# Side-chain replacements in a nanobody against a DUF2508 family protein

The target was a DUF2508 family protein from Ligilactobacillus saerimneri.

Target sequence: MTKAGEGTKKEPTAIGSNIKHLQEKYSTKIEDWELIAKAHKLAIDTFDEPRDEFEMKNNAVIVSRYKLALDKIVYYKRLLAEVTDE

Starting nanobody (numbered sequentially along the chain): EVQLQASGGGFVQPGGSLRLSCAASGSISSFGAVGWFRQAPGKEREFVSAISGGGYPFSYYADSVKGRFTISRDNSKNTVYLQMNSLRAEDTATYYCAPLGPYYDDDYEAYWGQGTQVTVSS

In silico complex, binder last:
Amino acid sequence: MTKAGEGTKKEPTAIGSNIKHLQEKYSTKIEDWELIAKAHKLAIDTFDEPRDEFEMKNNAVIVSRYKLALDKIVYYKRLLAEVTDE
Amino acid sequence: EVQLQASGGGFVQPGGSLRLSCAASGSISSFGAVGWFRQAPGKEREFVSAISGGGYPFSYYADSVKGRFTISRDNSKNTVYLQMNSLRAEDTATYYCAPLGPYYDDDYEAYWGQGTQVTVSS
């Protein structure tokens, strides 16, 4: 019983829906990480000479999180390109 | 493991005031900063304000809210406040608070948490 052949011409809709879902997911991730990066960059732009060791360590962690956010943006842009036939 | 919870939203008329709270489940001094963000329907989430969590306090503001909003903190209560004055219709949004700095998880839902709705309408 090989009815799959005639039914398969409707199947691109399911595949297309999955691709659209992934595109929306990755676009949202990019936007969120861009906002996180912007927030950390604003903090970094105000850094002066640290007043104590606590401020110095927190400043370093903020810089580290900024760099992580940039890496996440690159990662999700790559995933978006892969599912967008690029 | 420290969670941030935004609250204090509501309905207000243009020119009115509201104070939002961002309560932490632990010490806010362990963050580099705590930030406020907002998202209106159909718009991107945007930065509003931030304050350093410990050490010497530094405050940051988006241009659109400078002079109208004031951010502050009370480390003894592990809470950050956003005092919003001279509110306008364009301030209508869901407001979120989120940590800047030490955060170990890239879970979107855990990072943003729940927001609080601010509606400015006549």

All structures and binding changes were computational predictions, not laboratory measurements.

## 1. Leu100Ala

Replacing Leu100 in the nanobody's CDR3 with alanine weakened predicted binding. The replacement removed most of a hydrophobic side chain, but neither sequence could be placed reliably on the target, so no particular contact explained the loss.

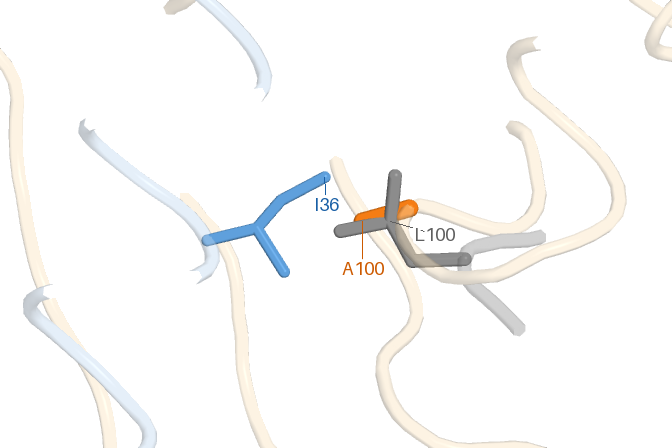
Leu100Ala near target Ile36, with the old binder overlaid on the new pose, the old side chain in gray, the new in orange and the target residue in blue. These views use one predicted model apiece and draw its polar contacts as dashes; the discussion ignores those that don't recur across predictions.

## 2. Tyr103Ser

Tyr103Ser, also in CDR3, left predicted affinity about the same. The tyrosine's position on the target was uncertain, and the small, polar serine found no consistent partner.

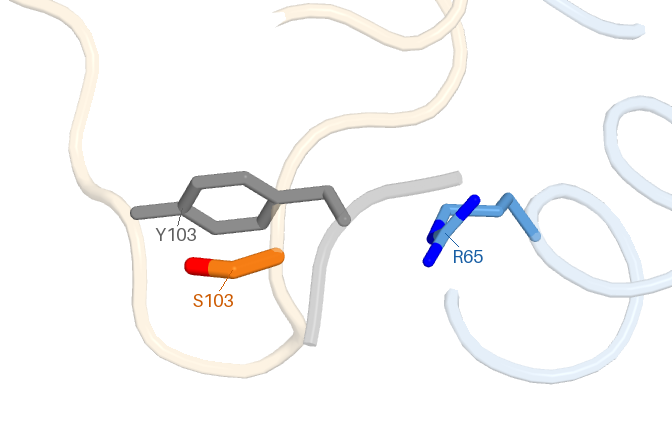
Tyr103Ser beside target Arg65.

## 3. Tyr111Ile

Exchanging Tyr111 at the end of CDR3 for isoleucine made little difference to the modelled interface. The binding mode remained unresolved with either the aromatic ring or the branched aliphatic chain.

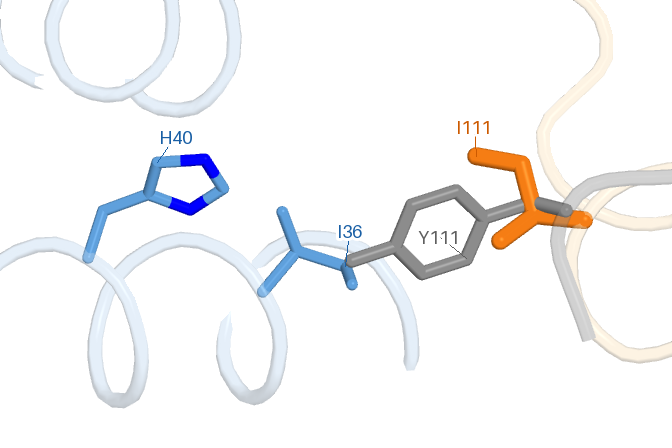
Tyr111Ile with target Ile36 and His40.

## 4. Ser29Lys

With Ser29Lys in CDR1, predicted affinity fell. A short, neutral side chain became long and positively charged, but without a dependable model of either complex the cause was unclear.

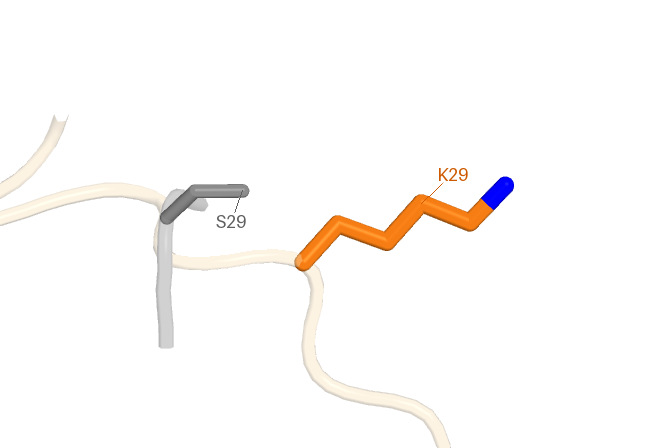
Ser29Lys, with no target residue close enough to draw.

## 5. Tyr111Trp

Tyr111Trp in CDR3 had no appreciable effect on predicted binding. Like isoleucine before it, the larger ring failed to settle the nanobody on the target.

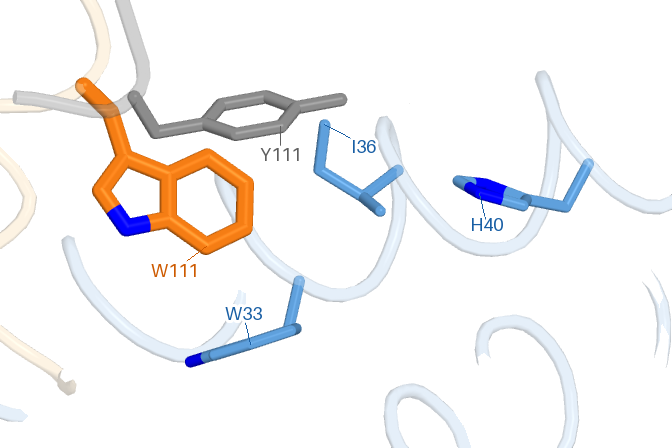
Tyr111Trp with target Trp33, Ile36 and His40.

## 6. Tyr56Trp

The CDR2 replacement Tyr56Trp was expected neither to help nor to hurt. Tryptophan offered more aromatic surface, but the nanobody's placement stayed too uncertain to assign contacts.

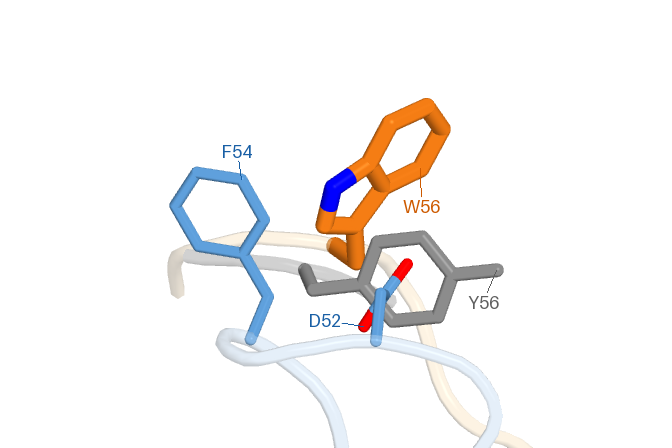
Tyr56Trp near target Asp52 and Phe54.

## 7. Tyr108Lys

Predicted affinity held roughly steady with Tyr108Lys in CDR3. Neither complex was well defined, so trading a ring for a positive charge revealed little about this position.

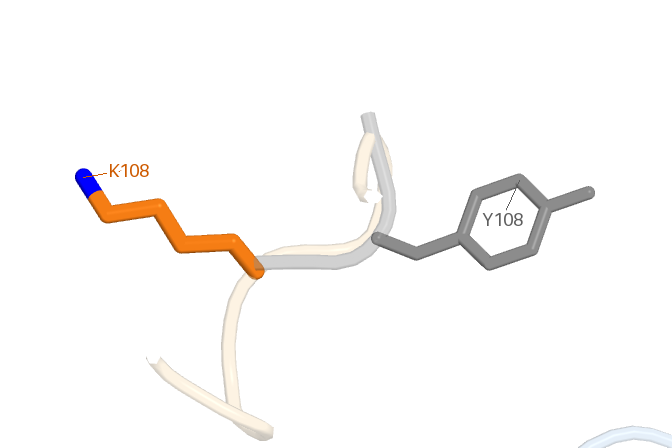
Tyr108Lys, with no target residue within drawing range.

## 8. Ala110Ile

Ala110Ile in CDR3 improved the modelled interface. Whereas the alanine-bearing nanobody had no reliable placement, isoleucine rested against target Asp32, Trp33 and Ile36. These residues lie along one side of a helix, and the larger nonpolar side chain probably provided an anchor there that a methyl group could not. This variant became the parent sequence.

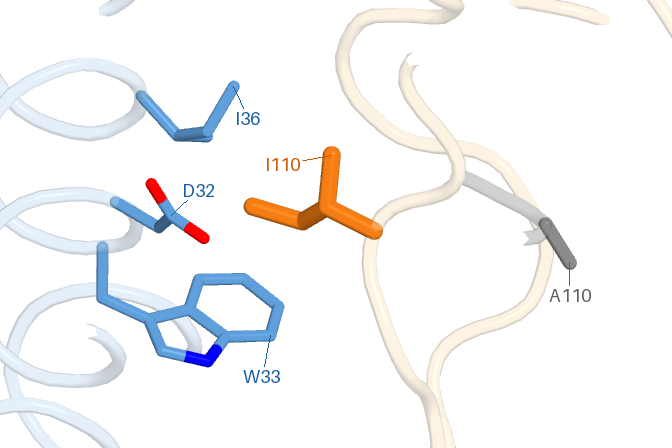
Ala110Ile against target Asp32, Trp33 and Ile36.

## 9. Asp107Gly

Asp107Gly in CDR3 left predicted binding essentially unchanged. The aspartate had only grazed target Lys72, and glycine made no lasting contact. Binder Asp106 exchanged its backbone hydrogen bond to that lysine for a salt bridge, while binder Phe58 gained contact with target Ile62. These rearrangements brought no net benefit, and Asp107 was kept.

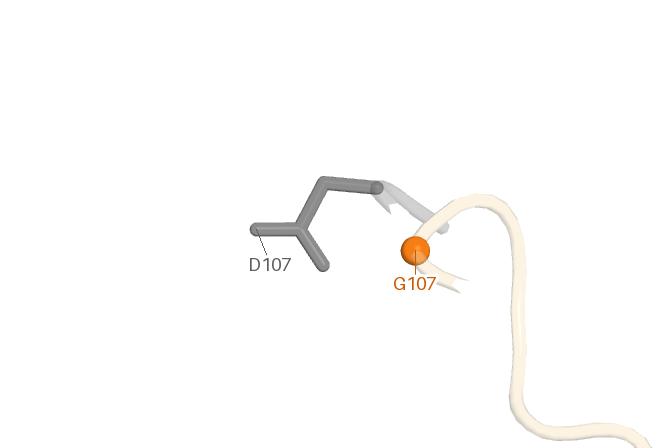
Asp107Gly, with no target residue near enough to show.

## 10. Gly32Ser

The modelled interface was about as good with Gly32Ser in CDR1 as without it. Glycine had brushed target Asn58 and Val61, and serine brushed only Val61. The added hydroxyl apparently found no useful partner.

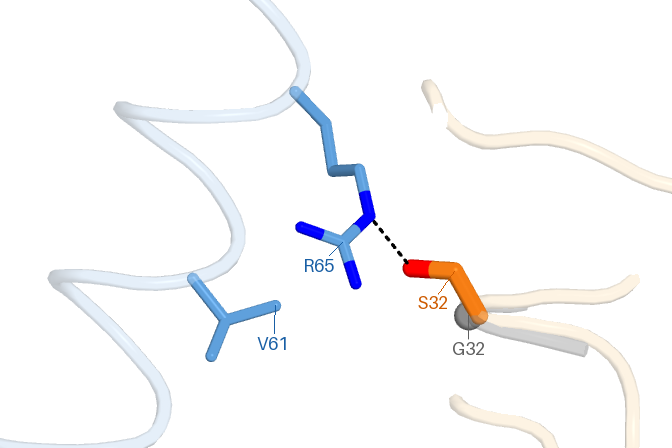
Gly32Ser near target Val61 and Arg65.

## 11. Tyr104Trp

Predicted binding was stronger with Tyr104Trp in CDR3. Neither ring touched the target consistently, so any benefit was presumably indirect, perhaps through the shape of the loop.

Binder Tyr103 came to lie against target Ile36, and binder Tyr108 gained a backbone hydrogen bond to target Lys29. Meanwhile, binder Asp106 lost its backbone hydrogen bond to target Lys72, and binder Glu109 its salt bridge with Lys29. This mixed exchange did not clearly explain the gain. Trp104 joined Ile110 in the parent sequence.

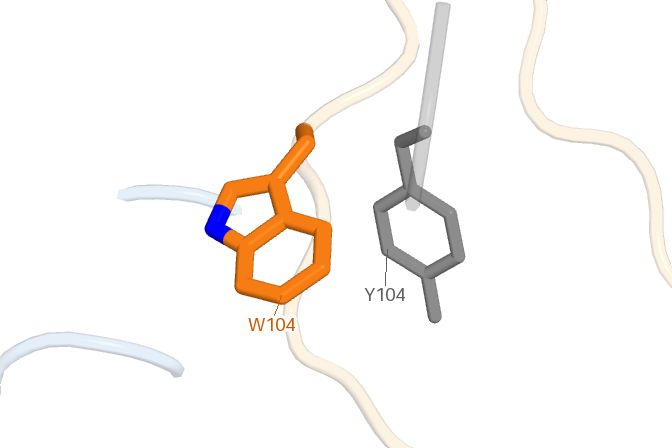
Tyr104Trp, with no target residue close enough to draw.

## 12. Ile110Glu

Ile110Glu in CDR3 made predicted affinity fall sharply. Isoleucine had pressed against target Asp32 and Ile36, whereas glutamate held no stable contact. The nanobody shifted, and binder Trp104 took over from Tyr103 against target Ile36.

A carboxylate is costly to bury against a hydrophobic side chain, and target Asp32 may also have repelled it. Together with the alanine result, this suggested that the site favored nonpolar bulk. Ile110 was retained.

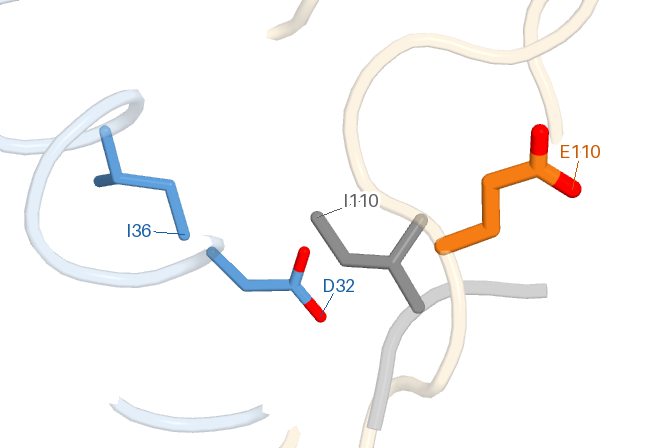
Ile110Glu with target Asp32 and Ile36.

## 13. Tyr108Trp

The modelled interface deteriorated with Tyr108Trp in CDR3. The backbone hydrogen bond to target Lys29 survived, but tryptophan did not reproduce the tyrosine's contact with target Trp33. Neighboring contacts suffered too, as binder Tyr103 lost its hold on target Ile36. The bulkier ring probably fitted poorly now that the loop had a defined place on the target. Tyr108 stayed.

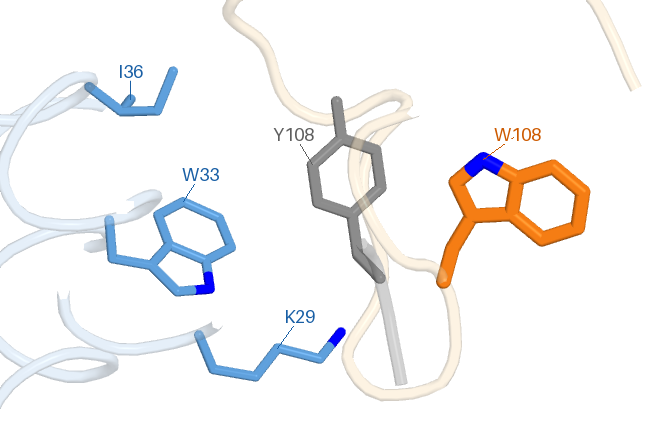
Tyr108Trp among target Lys29, Trp33 and Ile36.

## 14. Gly32Asp

Gly32Asp in CDR1 was expected to enhance affinity greatly. Glycine had no persistent contact in the parent sequence, while aspartate formed a salt bridge with target Arg65. Since neutral serine had changed little here in an earlier parent sequence, the negative charge was the likely reason.

Hydrogen bonds also appeared elsewhere: from binder Tyr60 to the backbone of target Ala39, and from binder Tyr103 to target His40. Binder Asp106 regained its backbone bond to target Lys72. The salt bridge may therefore have helped seat the whole nanobody. Asp32 was carried into the parent sequence alongside Trp104 and Ile110.

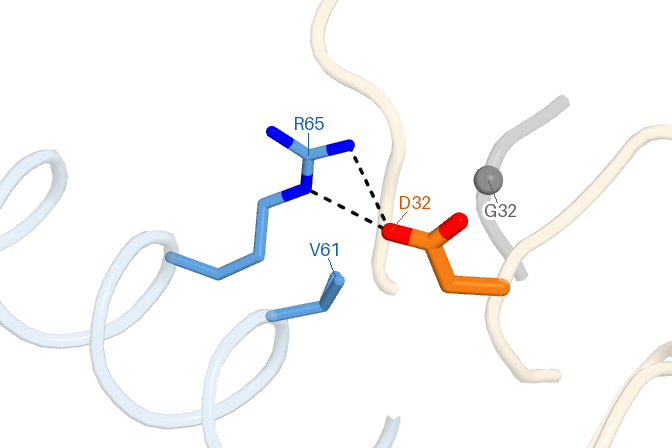
Gly32Asp beside target Val61 and Arg65.

## 15. Tyr103Lys

Predicted binding became much weaker with Tyr103Lys in CDR3. The tyrosine had nestled among target Trp33, Ile36, Arg65 and Leu68 and hydrogen-bonded to His40. Lysine maintained none of these contacts. Binder Asp107 also lost a backbone hydrogen bond to target Lys29, and a new salt bridge between binder Asp106 and target Lys72 did not compensate.

A flexible, positive side chain probably suited neither the hydrophobic surface nor the nearby arginine. Serine had been tolerated here earlier, perhaps because that parent sequence had no settled interface to lose. Tyr103 was kept.

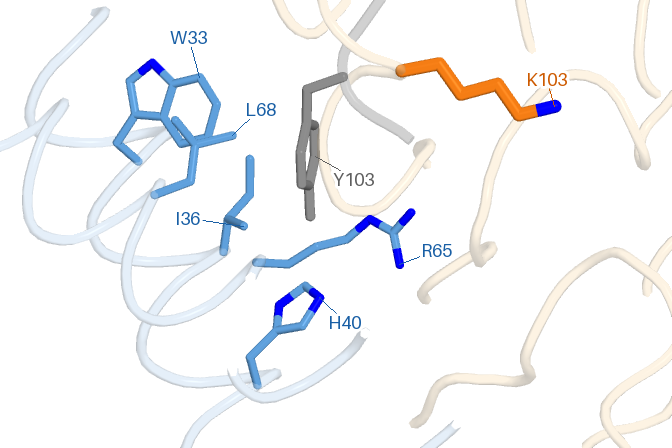
Tyr103Lys among target Trp33, Ile36, His40, Arg65 and Leu68.

## 16. Tyr108Ile

Tyr108Ile in CDR3 was expected to reduce affinity severely. Isoleucine only skimmed target Lys29, losing both the backbone hydrogen bond to it and the contact with target Trp33. In the binder's framework, Tyr60 gave up its hydrogen bond to target Ala39 and its contacts with Ala39 and Leu42, meeting Ile62 instead.

As tryptophan had also hurt the prediction, tyrosine's particular shape seemed to matter more than hydrophobicity alone. The earlier tolerance of lysine probably reflected the absence of a defined interface at that stage. The parent sequence was left unchanged.

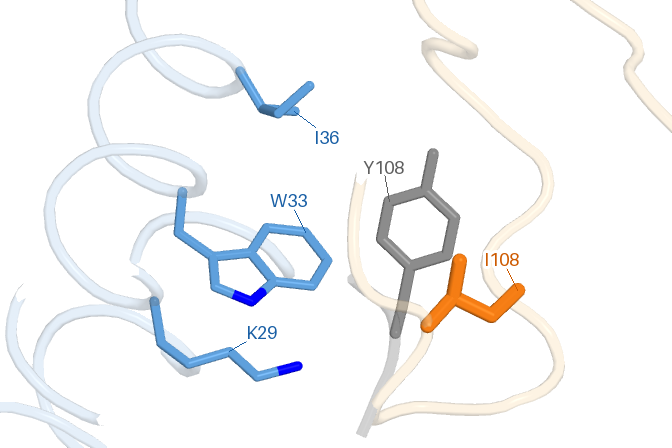
Tyr108Ile among target Lys29, Trp33 and Ile36.

## The final design and what the predictions favored

The best design was variant 14, combining Gly32Asp, Tyr104Trp and Ala110Ile. It had a confidently modelled interface and far stronger predicted binding than the starting nanobody.

Final sequence: EVQLQASGGGFVQPGGSLRLSCAASGSISSFDAVGWFRQAPGKEREFVSAISGGGYPFSYYADSVKGRFTISRDNSKNTVYLQMNSLRAEDTATYYCAPLGPYWDDDYEIYWGQGTQVTVSS

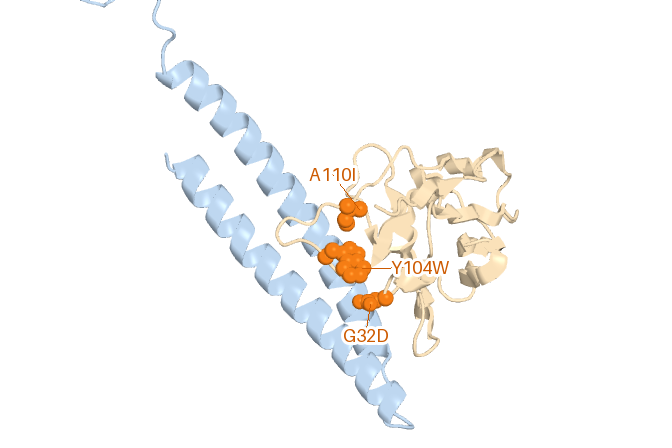
The final complex, with the target in pale blue, the binder in pale orange and the side chains that differ from the start as orange spheres.

The predictions favored a binder that covered the helical surface around target Trp33 and Ile36 with well-fitted nonpolar and aromatic groups. Isoleucine served at binder position 110, and tyrosine at 103 and 108, with Tyr103 also hydrogen-bonding to target His40. An acidic side chain at binder position 32, facing target Arg65, gave the largest predicted gain. Tryptophan was favored at 104, apparently indirectly.

Other binder residues completed the modelled interface, though most were never varied. Leu100 lay against target Ile36, Ala39 and His40. In the framework, Phe37, Arg45 and Trp112 met target Leu35, with Trp112 also hydrogen-bonding to target Asp32, while Phe47 and Tyr60 covered target Ala39 and Leu42. In CDR2, Tyr56 contacted target Phe54, Glu55 and Asn58, and Phe58 met target Ile62. Binder residues 106 to 109 engaged target Lys29 and Lys72 through backbone hydrogen bonds and a Glu109–Lys29 salt bridge.

The predictions disfavored glutamate at binder position 110, lysine at 103, and tryptophan or isoleucine at 108. Alanine at 100 and lysine at 29 were also unfavorable, though tested only before a binding mode emerged. Overall, they favored placing charge opposite a complementary partner and keeping it off the hydrophobic patch.